# Reading a nanobody's contacts with the uS3 KH domain

The surface this binder covers joins a largely nonpolar patch of helix and loop to a β-sheet edge, where an exposed leucine lies among charged side chains. It belongs to the KH type-2 domain of small ribosomal subunit protein uS3 from Syntrophobacter fumaroxidans.

Target sequence: IRDYIKARLYHAGIAKVEIERAANKVKIRIFTARPGIVIGKKGAEIETLRRDLERKFKREILIDIQEVR

Starting nanobody (VHH): EVQLVESGGGVVQPGGSLRLSCAASGFTLIYRKMYWYRQAAGIERELIASISLAGTTKYADSVKGRFTISRDNSENTMYLQMNSLRAEDTGLYYCVKANVYGARPPPDNEYLHWGQGTLVTVSS

The two are predicted to dock like this:
Amino acid sequence: IRDYIKARLYHAGIAKVEIERAANKVKIRIFTARPGIVIGKKGAEIETLRRDLERKFKREILIDIQEVR
Amino acid sequence: EVQLVESGGGVVQPGGSLRLSCAASGFTLIYRKMYWYRQAAGIERELIASISLAGTTKYADSVKGRFTISRDNSENTMYLQMNSLRAEDTGLYYCVKANVYGARPPPDNEYLHWGQGTLVTVSS
């Protein structure tokens, strides 16, 4: 999971990726200096990422974006 | 640190109008799904309006056509315009931020950040 996210979001300046697993949920916290790039226009990029992760790992995916300065 | 500061509450007669504001700090408001909830005495908190990252709005049937949610990116502020107010609209109104992307509606409280609320009283 971590390597996939880092490779996909390389251009967004990902500082850190934290992953929590509980029951049927996976919460992914992404630390980035460029949250707008990760989220995309009107949230299109973050929704695409979330759906791809759900398909790949067959779990409910929750994403938390943290801005780093 | 994330802060949500509601304002604009007060006492108003039935049929009147109020505009609530929610000043956000510690995050960019348009990057998050935002909500207005309200709580009347003796009742559970009610989700009354939401606005998505894309700007898509949704309303509870109890307020549809009377309330309008909006936001102003330049001021990092969300608004609730309340028209044709009724006695049953009396309650504490909360500005609420989603902390995660992908939570199923209605989102669990653990994925929400709540303001302190502003009181609206509709009384003749």

Every structure and every effect on binding described here is computed, not measured. Numbering runs sequentially along each chain rather than by an antibody scheme. Each mutant is made from, and compared with, the incumbent: the best design so far.

## 1. Y31W

The binder's Tyr31, in CDR1, rests against the target's helical Gly36 and Ile39. Does Y31W hurt binding?

No, it is predicted to help, and this mutant becomes the incumbent. Trp31 keeps both contacts and adds the target's Pro35, probably because its larger ring covers more of this nonpolar patch.

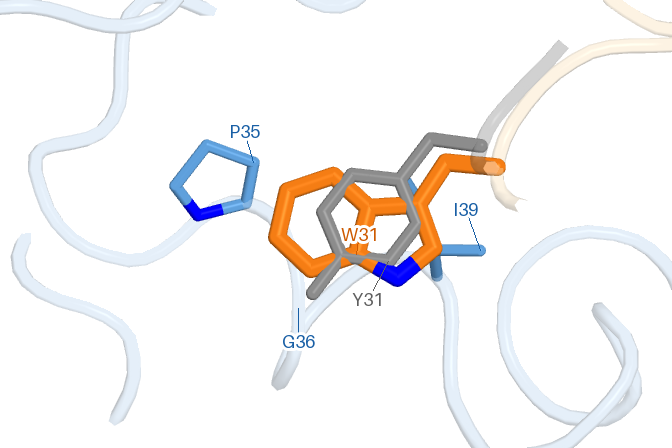
Y31W beside target Pro35, Gly36 and Ile39, with the old side chain gray, the new one orange and target residues blue. Dashes in these pictures mark polar contacts in a single prediction; the text goes by what most predictions agree on, which may be fewer bonds.

## 2. Y101L

In CDR3, Tyr101 nestles among the target's Ile39, Ile46, Ile63 and Ile65, and its backbone hydrogen-bonds to that of Ile63. How does Y101L alter recognition?

Predicted recognition worsens, so Tyr101 stays. Leucine keeps the backbone bond but packs only against Ile46. The binder's Arg32 gains a salt bridge to the target's Asp64, apparently too little to replace the ring's broad hydrophobic contact.

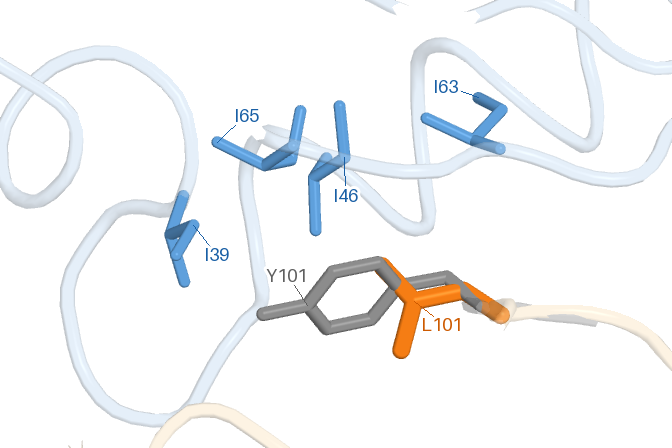
Y101L with target Ile39, Ile46, Ile63 and Ile65.

## 3. R104K

Arg104 of CDR3 forms a salt bridge with the target's Glu60. After R104K, does the nanobody bind more or less tightly?

Apparently neither: modelled binding is about the same, and the incumbent stands. Lysine only grazes Glu60, which suggests that a close bridge is dispensable, at least while the positive charge remains.

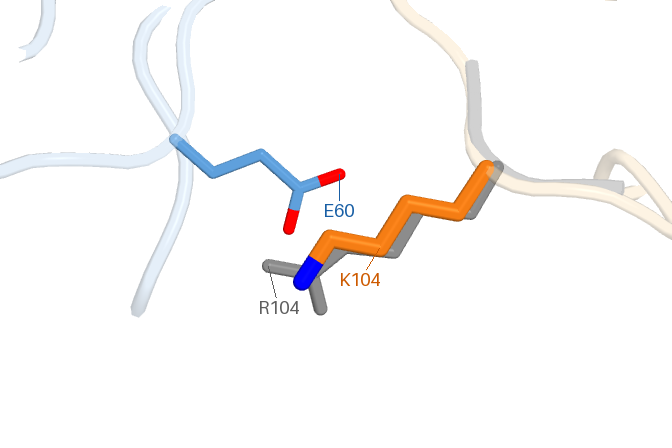
R104K with target Glu60.

## 4. A54Y

Ala54, in CDR2, just brushes the target's Lys42. How does binding shift, if at all, with A54Y?

The prediction shifts sharply downward, so alanine remains. The mutant cannot be placed reliably on the target; perhaps there is no room for a ring so near this loop.

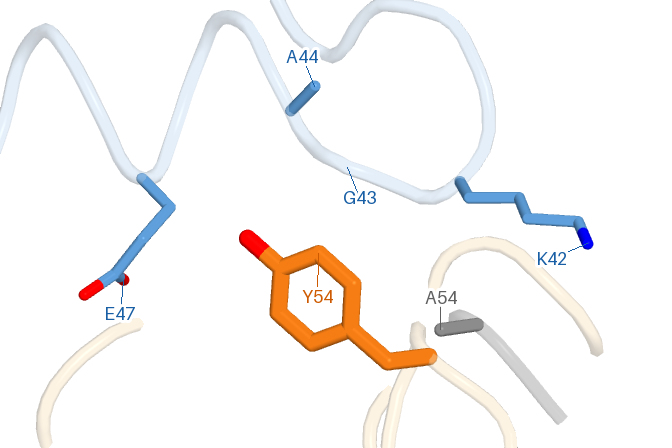
A54Y with target Lys42, Gly43, Ala44 and Glu47.

## 5. Y111K

CDR3's Tyr111 lies against the target's Leu62. Would Y111K make the binder better?

Probably not; it looks far worse and is dropped. No dependable binding arrangement emerges. A plausible cause is repulsion, since the substitution brings positive charge toward the target's Lys25 and Lys27 while removing the ring.

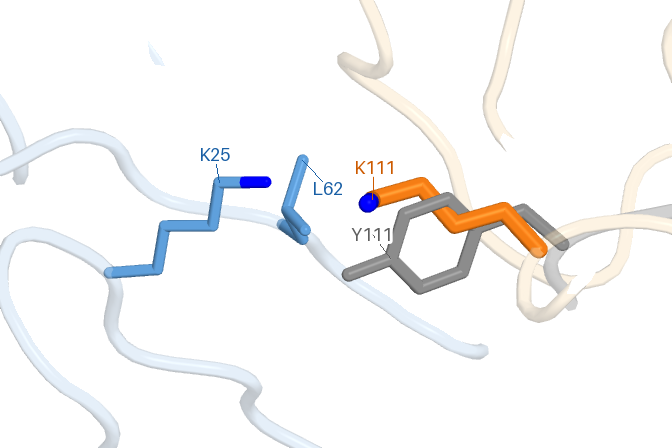
Y111K with target Lys25 and Leu62.

## 6. P106V

Pro106 sits in CDR3 without any lasting contact with the target. Does P106V cost any binding?

No, predicted binding improves, and the substitution is carried forward. Val106 makes no consistent contact either, but the binder's Tyr111 now also leans on the target's Lys27. Removing proline's backbone constraint may let the loop settle more favorably.

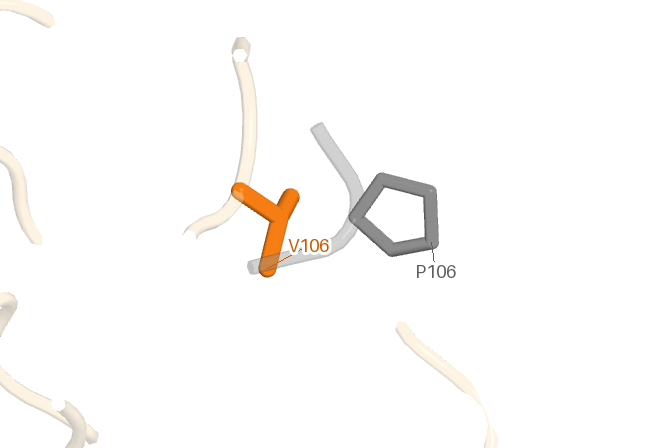
P106V, with no target residue near enough to draw.

## 7. L53F

Leu53 of CDR2 sits against Gly43 in a target loop. What does L53F do to recognition?

Computed recognition becomes far worse, and Leu53 is retained. The modelled complex is too uncertain for its contacts to be read. Glycine allows close approach to the backbone, and a rigid ring may fit there less well than leucine.

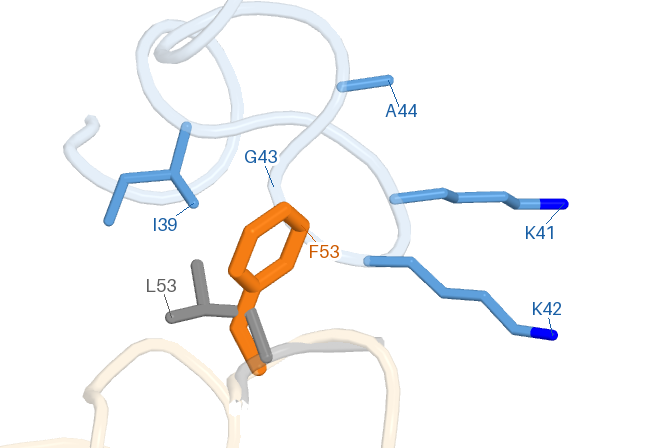
L53F, laid onto the earlier design's pose, with target Ile39, Lys41, Lys42, Gly43 and Ala44.

## 8. L112Q

Leu112, in CDR3, has no regular partner on the target. Is binding tighter or looser after L112Q?

Much looser, the prediction suggests, so the incumbent holds. The mutant finds no convincing placement, and direct contacts do not explain the loss. Leucine might support the loop's shape from within the nanobody.

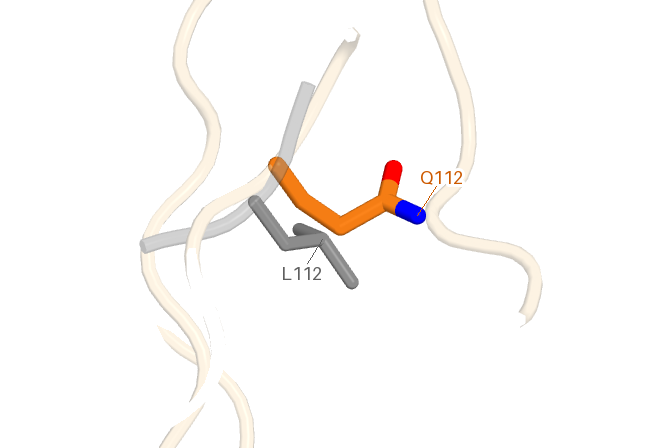
L112Q, with no target residue close enough to show.

## 9. Y111P

The binder's Tyr111 now touches both Lys27 and Leu62 of the target. Does Y111P hurt binding?

Yes, predicted binding suffers badly, and the mutant is set aside. Its position on the target is unresolved. Proline offers neither a long reach nor a polar group for Lys27, and it may also distort CDR3.

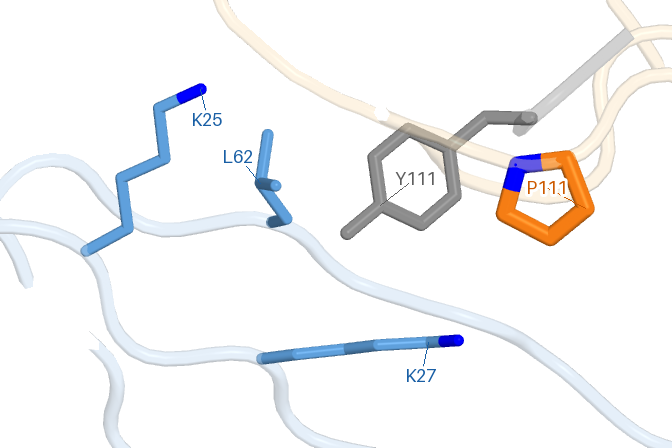
Y111P with target Lys25, Lys27 and Leu62.

## 10. L53Y

The binder's Leu53 still meets the target's Gly43. How does recognition respond to L53Y?

It worsens in the model, so leucine stays. Tyr53 reaches the target's Ile39 as well as Gly43, but the binder's Arg104 loses its bridge to Glu60 and Tyr111 loses its contact with Lys27. Accommodating a ring in CDR2 seems to unsettle CDR3.

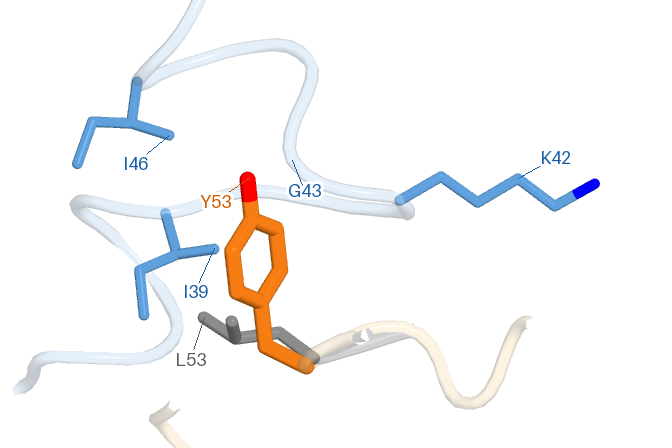
L53Y, with the old binder laid onto the new pose, beside target Ile39, Lys42, Gly43 and Ile46.

## 11. V100F

Val100 of CDR3 presses against the target's Leu62. After V100F, does the binder hold on more or less firmly?

Far less firmly, by prediction, and valine is kept. Yet Phe100 touches the target's Lys27, Leu62, Ile63 and Asp64. The binder's Arg32 and Glu110 gain salt bridges to Asp64 and Lys27 respectively, while its Asp108 loses one to Lys25. The bulky ring may force a poorer overall fit despite the added contacts.

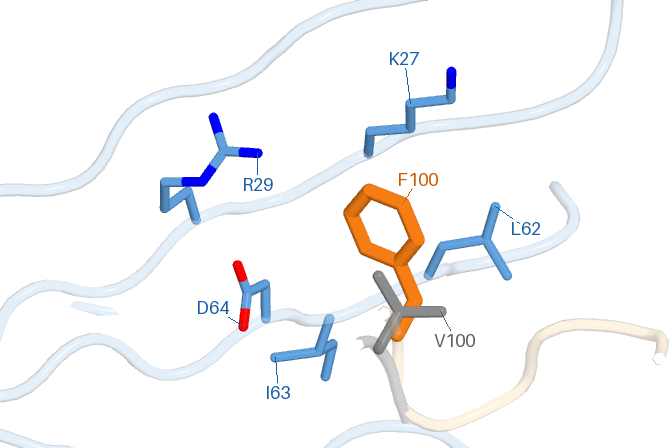
V100F with target Lys27, Arg29, Leu62, Ile63 and Asp64.

## 12. Y101V

The binder's Tyr101 spans the target's isoleucine cluster and pairs with the Ile63 backbone. Which way, if any, does Y101V move binding?

Steeply downward in the prediction, leaving the incumbent in place. No trustworthy complex results. Valine is shorter even than leucine, so both mutants point to a need for a large side chain here.

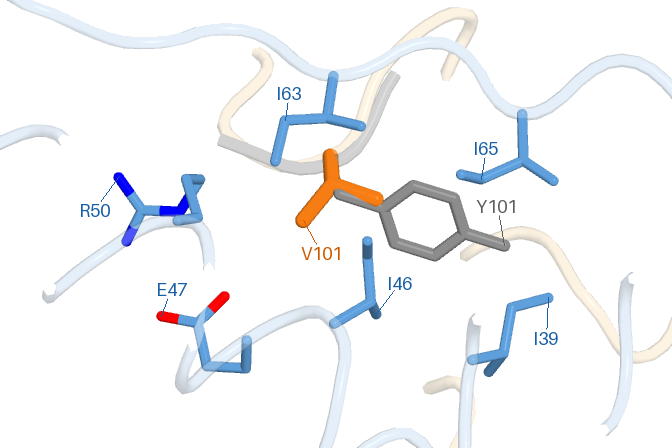
Y101V with target Ile39, Ile46, Glu47, Arg50, Ile63 and Ile65.

## 13. D108W

Asp108, in CDR3, makes a salt bridge with the target's Lys25. Would D108W improve the binder?

Probably not; it is predicted to be far worse and is discarded. With no reliable docking to inspect, the lost charge pair and the added bulk are both possible causes.

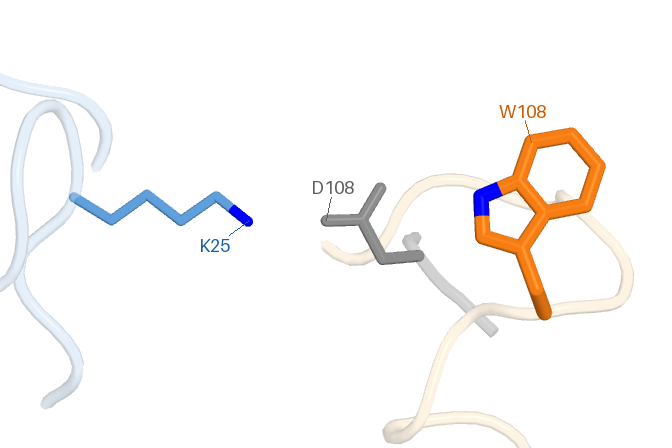
D108W, laid onto the earlier design's pose, with target Lys25.

## 14. Y111L

Y111L puts an aliphatic side chain where the binder's tyrosine meets the target's Lys27 and Leu62. Does it harm binding?

Yes, computed binding falls a long way, and Tyr111 stays. Leu111 only skims those two residues. Hydrophobicity alone seems insufficient, as leucine lacks the ring's reach and offers the lysine no polar partner.

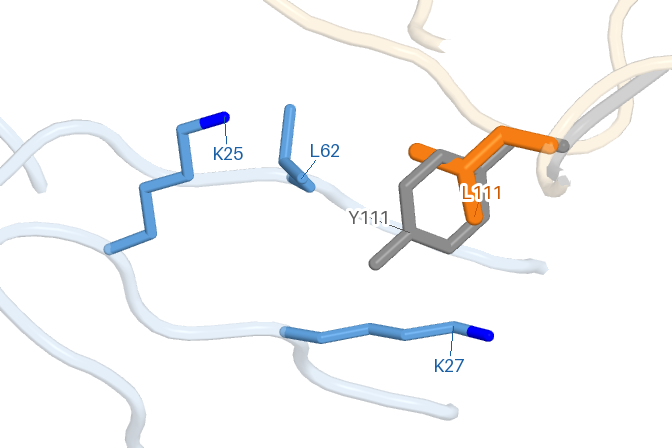
Y111L with target Lys25, Lys27 and Leu62.

## 15. G102T

Gly102 of CDR3 makes glancing contact with the target's Arg50, Ile61 and Leu62. How does G102T change recognition?

Predicted recognition improves greatly, making this mutant the incumbent. Thr102 adds the target's Glu60, but all its contacts remain faint and hardly explain the gain. A β-branched residue may steady the backbone beside the binder's Tyr101, where glycine allows more motion.

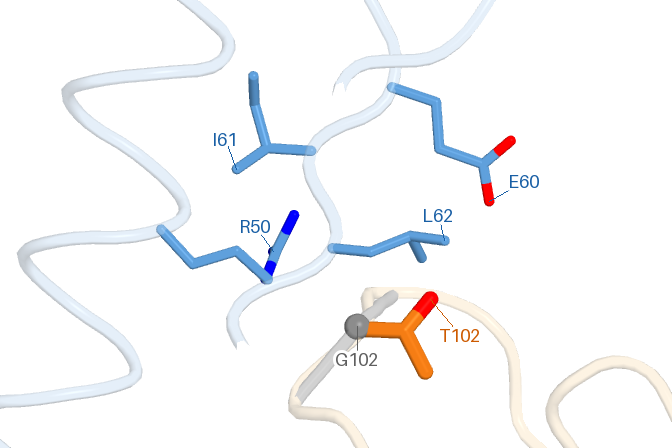
G102T with target Arg50, Glu60, Ile61 and Leu62.

## 16. Y111D

With Thr102 in place, the binder's Tyr111 still rests on the target's Lys27 and Leu62. Is binding stronger or weaker after Y111D?

Apparently neither; the prediction is about level, and the incumbent remains. Asp111 forms a salt bridge with Lys27, while the binder's Val100 loses contact with Leu62 and Arg104 approaches the target's like-charged Lys25. The new bridge may offset these costs. Thr102, absent from the earlier mutants at position 111, could also cushion the change.

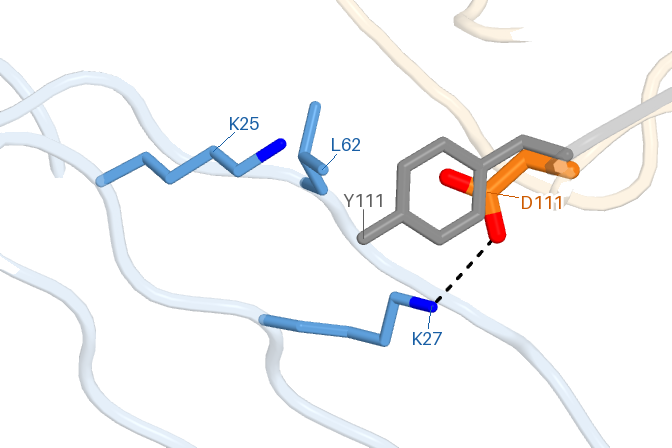
Y111D with target Lys25, Lys27 and Leu62.

## What this target wants from a binder

The best design combines Y31W, P106V and G102T. Its interface is confidently modelled, and its predicted binding is far better than that of the start.

Final sequence: EVQLVESGGGVVQPGGSLRLSCAASGFTLIWRKMYWYRQAAGIERELIASISLAGTTKYADSVKGRFTISRDNSENTMYLQMNSLRAEDTGLYYCVKANVYTARPVPDNEYLHWGQGTLVTVSS

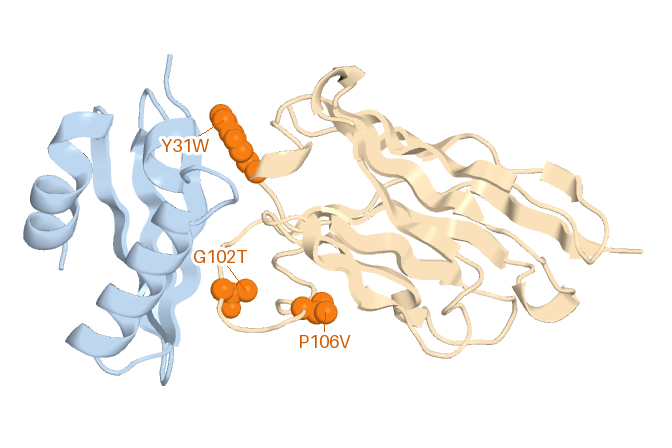
The whole final complex, with the target pale blue, the binder pale orange and side chains that differ from the start as orange spheres.

The predictions favor large aromatics on the nonpolar patch: the binder's Trp31 over the target's Pro35, Gly36 and Ile39, and Tyr101 across the isoleucines. Hydrogen bonds secure the sheet edge, from the binder's Arg32 to the Ile65 backbone and between the backbones of Tyr101 and Ile63. Modest aliphatic side chains are preferred nearby, with Leu53 against the target's Gly43, Val100 against Leu62, and a small Ala54.

Among the target's charged residues, the models favor the binder's Asp108 facing Lys25 and accept arginine or lysine at 104, near Glu60. Position 111 does best when it engages the target's Lys27, through tyrosine or, at least alongside Thr102, aspartate. The binder's Thr102, Val106 and Leu112 are favored despite little direct contact, possibly because they shape CDR3.

The predictions argue against aromatic bulk at binder positions 53, 54, 100 and 108, smaller aliphatic residues at 101, glutamine at 112, and lysine, proline or leucine at 111.